Mutating a minibinder against bacterial GMP synthase-2

The target was bacterial GMP synthase-2 (glutamine-hydrolyzing).

Target sequence: MNILVFQHLAVEHPGTLRDLWAAAGHRLTTVELDAGAPIPPLDGFDLMVAMGGPQDLWQKDELPWMRAELAAIRAWVADLGRPYLGICLGHQLLAEALGGRVGPMAAPEVGLCEVRRSAAGAADPIFGALPERLQTFQWHGAEITTLPEGAVVLAENAACGAQAIRWGRHAWGMQFHIEITETTVADWQEIPAYAESLRRALGEARAAGLAAEVAPHLDAFRATATRMNAALARAMAG

Starting binder sequence: MRRDITFEDALEISRSDDPAEELARRYPGLDEADFRMQFGEYLYYRAERDPRAREAYLELLRTGDLARVAEILR

All structures and outcomes described here were computed, and none was confirmed by experiment.

Round 1 made Glu41→Gly and Leu61→Phe in the binder, a variant expected to bind more tightly than the starting design. Leu61, on helix 4, had shared a backbone hydrogen bond with target Leu42. Phe61 kept it and also settled against target Leu42, Ala71, Ala72 and Ala75. On helix 3, Gly41 gave up a salt bridge to target Arg67. Elsewhere, binder Arg36 gained a hydrogen bond to the backbone of target Ile39, and binder Tyr57 switched its hydrogen bond from target Ala71 to Asp79. Small alanines plausibly left room for an aromatic ring, though neither mutation was tested alone. This variant became the template.

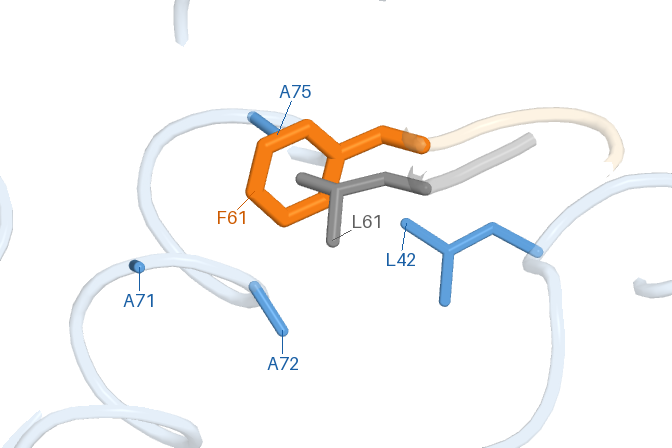
Leu61→Phe beside target Leu42, Ala71, Ala72 and Ala75, with the old side chain gray, the new one orange and target residues blue. The close-ups each come from a single predicted structure, whose polar contacts are dashed; the discussion ignores those that don't recur across predictions.

Carrying Ala33→Tyr and Arg62→Tyr in round 2, the binder was predicted to be far weaker than the template. Ala33 had only grazed target Ile39 and Ala68, whereas Arg62 had formed a salt bridge with target Asp43 and rested against Leu80. Losing that charge may have mattered, but the variant could not be placed reliably and was dropped.

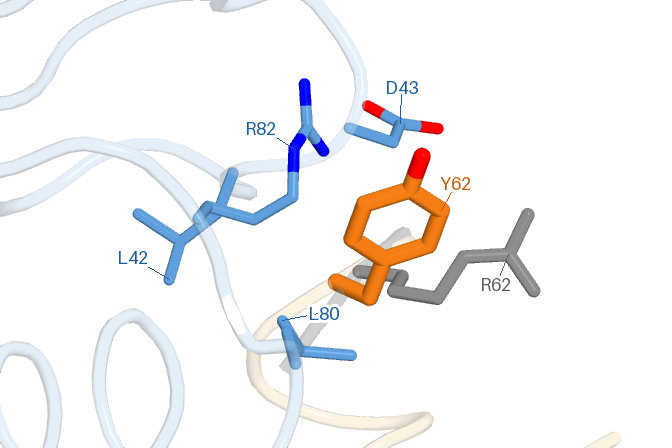
Arg62→Tyr with target Leu42, Asp43, Leu80 and Arg82.

With Tyr44→Trp and Phe61→Val in round 3, modelled binding appeared greatly diminished, and no dependable complex emerged. Tyr44 had hydrogen-bonded to target Arg74. Tryptophan lacks its hydroxyl, and valine is probably too short to cover the patch beneath Phe61, so either could have been responsible.

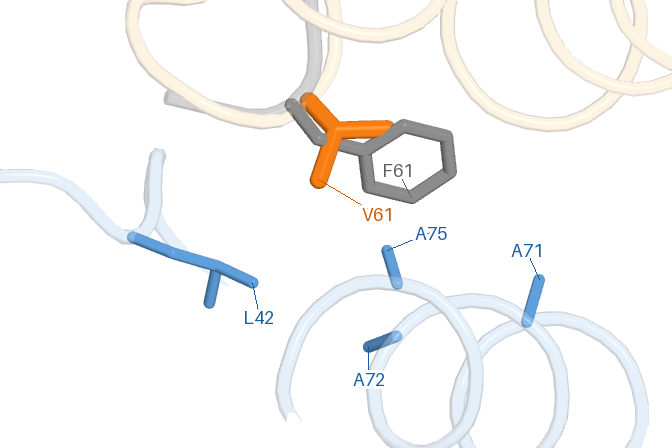
Phe61→Val with target Leu42, Ala71, Ala72 and Ala75.

The round 4 variant, Arg2→Tyr with Thr63→His, performed far worse than the template in the prediction. Arg2, in a binder loop, had sat near the like charge of target Arg67, and Thr63 had just brushed target Pro41 and Asp43. These marginal contacts did not explain the loss, and the variant's position was uncertain.

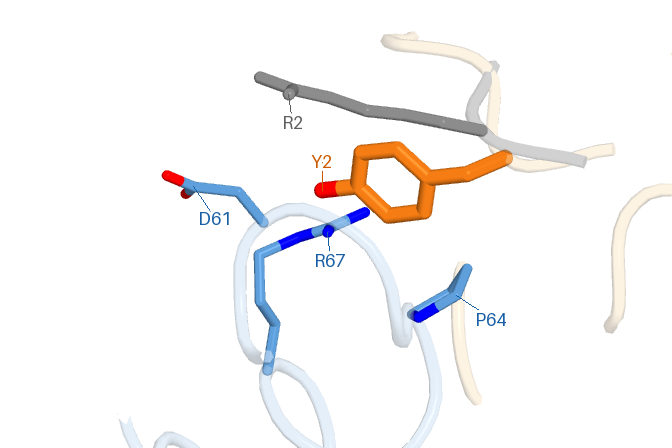
Arg2→Tyr, laid onto the template's pose, with target Asp61, Pro64 and Arg67.

Round 5 tried Arg36→Glu, which the calculation classed as strongly affinity-reducing. Arg36 had hydrogen-bonded to the backbone of Ile39 in a target loop. Glutamate cannot donate a hydrogen bond to a backbone carbonyl as arginine can, which may be why no clear binding mode remained.

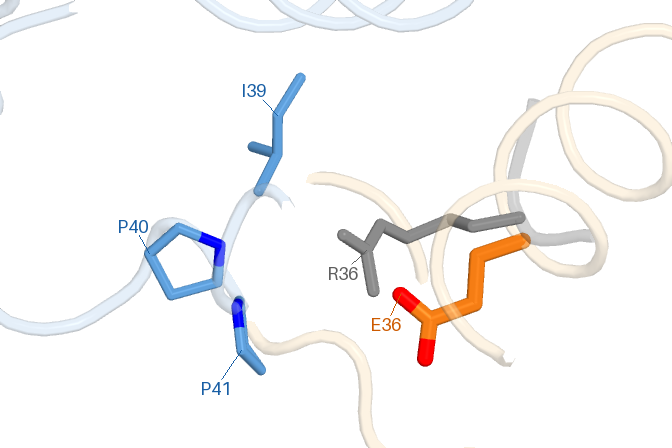
Arg36→Glu, laid onto the template's pose, with target Ile39, Pro40 and Pro41.

In round 6, the model indicated that Met37→Trp weakened the interface. Met37 had lain against Arg67 and Ala68 on a target helix. A rigid indole may fit there less readily than flexible methionine, although its placement was too uncertain to tell.

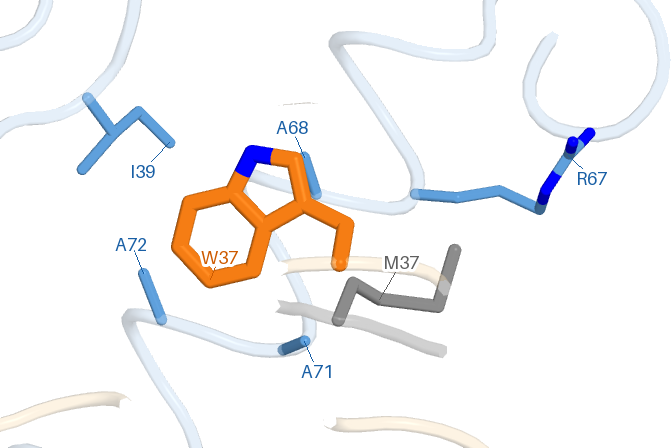
Met37→Trp with target Ile39, Arg67, Ala68, Ala71 and Ala72.

Round 7 combined Asp34→Arg and Phe61→Leu, and the variant was expected to bind far more weakly than the template. Asp34 had made no steady contact, while leucine removed the ring covering the target's alanines. Yet Leu61 had supported a defined complex in the starting design and this variant had none, so Arg34 or the absence of binder Glu41 may have contributed.

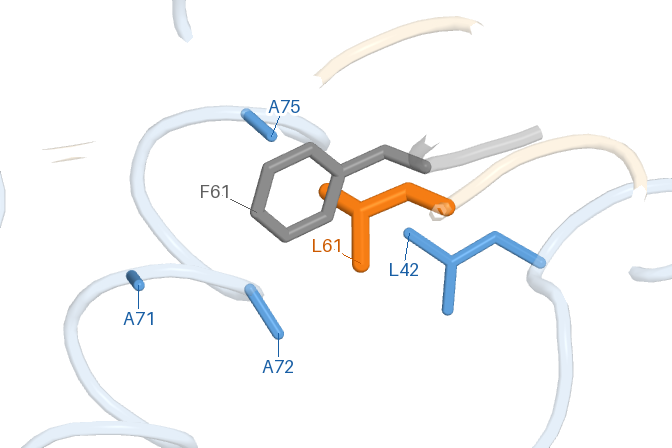
Phe61→Leu with target Leu42, Ala71, Ala72 and Ala75.

Carrying Leu58→Glu in round 8, the binder was computed to be much weaker than the template. Leu58 had leaned on target Asp79 and Leu80. Glutamate would replace that nonpolar contact with a negative charge beside an aspartate, a likely reason the variant found no settled position.

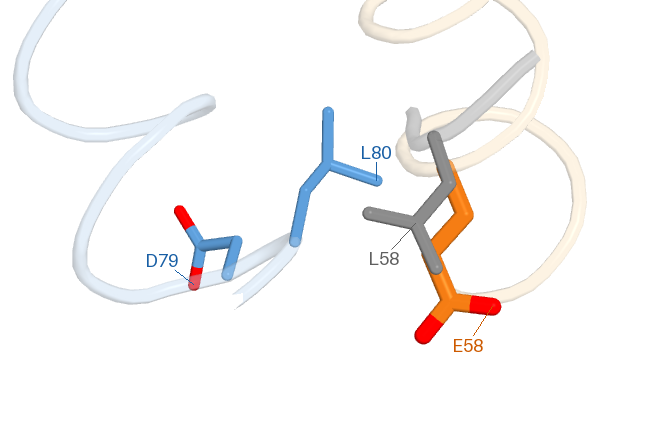
Leu58→Glu, laid onto the template's pose, with target Asp79 and Leu80.

In the presence of Met37→Phe and Tyr44→Asn in round 9, predicted binding fell sharply. Phenylalanine put a stiff ring where methionine had met target Arg67 and Ala68, and asparagine may have been too short to reach target Arg74. No trustworthy structure was available to check either idea.

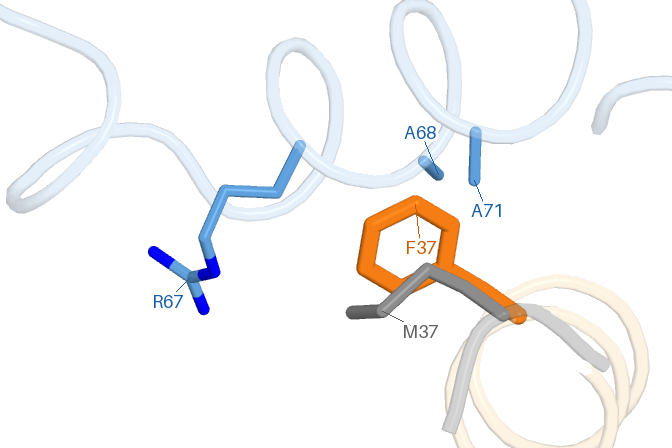
Met37→Phe, laid onto the template's pose, with target Arg67, Ala68 and Ala71.

The Arg62→Pro variant of round 10 fared far worse than the template in the model. Besides its salt bridge, Arg62 had made backbone hydrogen bonds with target Leu42 and Asp43. Proline has neither a charge nor an amide hydrogen and tends to distort helices, so it could have spoiled both kinds of contact. The variant did not dock convincingly.

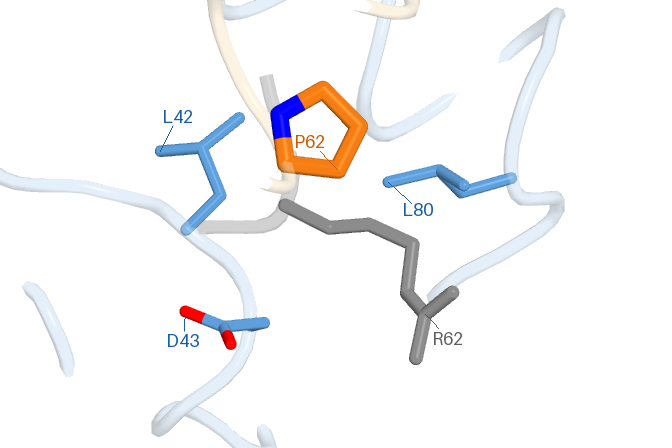
Arg62→Pro with target Leu42, Asp43 and Leu80.

Round 11 paired Tyr44→Ala with Leu58→Lys, a combination predicted to reduce affinity greatly. Alanine could not keep the hydrogen bond to target Arg74. Lysine might have paired with target Asp79, but would probably cover Leu80 less well than leucine had. The new contacts remained unresolved.

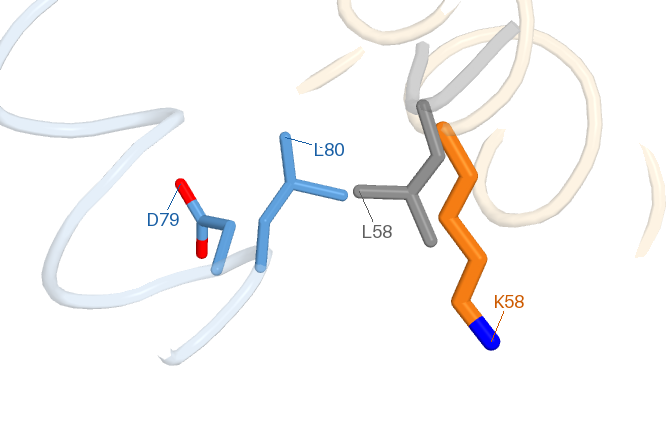
Leu58→Lys, laid onto the template's pose, with target Asp79 and Leu80.

According to the model, Tyr57→Lys in round 12 severely weakened the interface. Tyr57 had both hydrogen-bonded to target Asp79 and pressed against it. Lysine offered a complementary charge but gave no reliable complex, suggesting that the ring's shape and well-positioned hydroxyl mattered more.

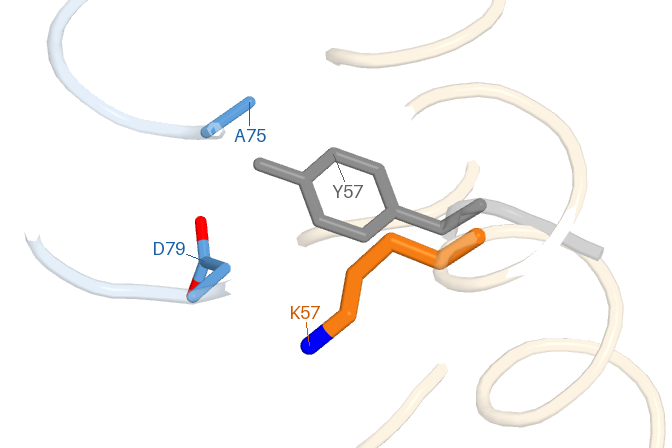
Tyr57→Lys, laid onto the template's pose, with target Ala75 and Asp79.

Round 13 introduced Asp34→Phe and Arg62→Tyr, with binding expected to be far weaker than the template's. As in round 2, tyrosine could not supply the salt bridge to target Asp43, and the binder's placement was doubtful. The repetition implicated position 62, though each variant carried a second mutation.

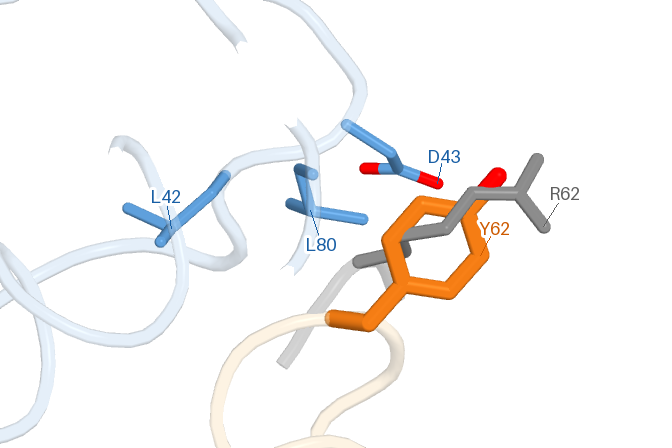
Arg62→Tyr with target Leu42, Asp43 and Leu80.

Carrying Tyr44→Glu in round 14, the binder was predicted to be far stronger than the template. Tyrosine's hydrogen bond and packing with target Arg74 gave way to a salt bridge, which apparently outweighed the nearby like charge of target Asp79. Binder Arg36 also gained packing against target Pro41, as did binder Arg54 against target Asp79. This variant replaced the round 1 design as the template.

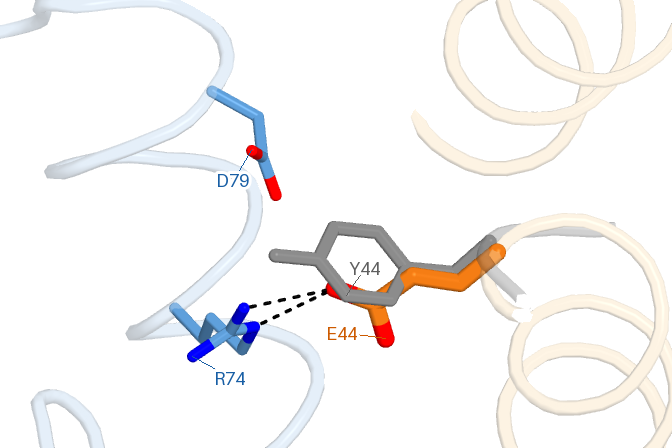
Tyr44→Glu with target Arg74 and Asp79.

With Asp34→Val and Glu44→Phe in round 15, modelled binding appeared much diminished relative to the new template. Phe44 traded the salt bridge for packing against target Leu70, Ala71 and Arg74. Val34 met target Pro38, whereas Asp34 had skimmed Pro64 and Ala68. The binder shifted, and its Arg36 lost hold of target Ile39 and Pro41. The added nonpolar contacts seemingly could not make up for these losses, and the template was kept.

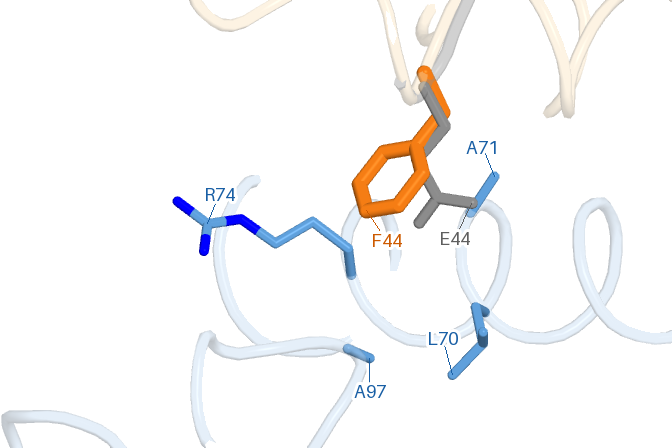
Glu44→Phe, with the old binder laid onto the new pose, beside target Leu70, Ala71, Arg74 and Ala97.

The best design was that of round 14, carrying Glu41→Gly, Tyr44→Glu and Leu61→Phe. Its interface was modelled with confidence, and it was predicted to bind far better than the starting design.

Final binder sequence: MRRDITFEDALEISRSDDPAEELARRYPGLDEADFRMQFGGYLEYRAERDPRAREAYLELFRTGDLARVAEILR

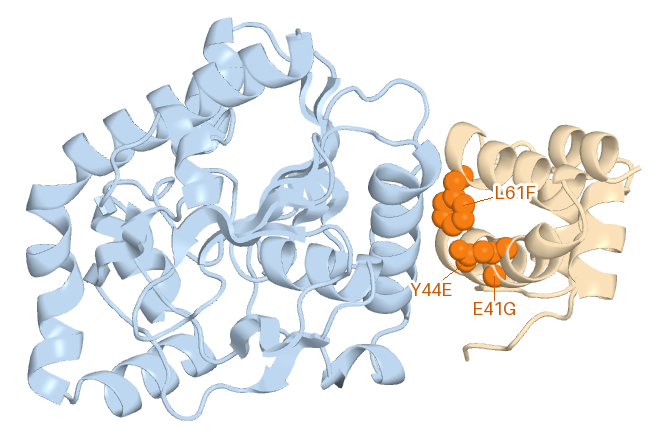
The whole final complex, with the target pale blue, the binder pale orange and side chains that differ from the start as orange spheres.

Against this target, the predictions favored a nonpolar centre surrounded by specific polar contacts. In the centre, binder Phe61 covered target Leu42, Ala71, Ala72 and Ala75, flanked by a flexible Met37 against target Arg67, Ala68 and Ala71 and an aliphatic Leu58 against target Asp79 and Leu80. Around it, they favored an acid at binder position 44 for target Arg74, the only gain traced to a single mutation. They also favored arginine at 36 for the backbone of target Ile39, arginine at 62 for target Asp43, and tyrosine at 57 for target Asp79. Binder Arg54 formed a salt bridge to that aspartate too, but was never varied.

Single mutations argued against glutamate at binder positions 36 and 58, tryptophan at 37, lysine at 57 and proline at 62. Smaller side chains at 61, tyrosine at 62 and uncharged replacements at 44 also looked unfavorable, though less certainly, since they were tried only alongside other mutations.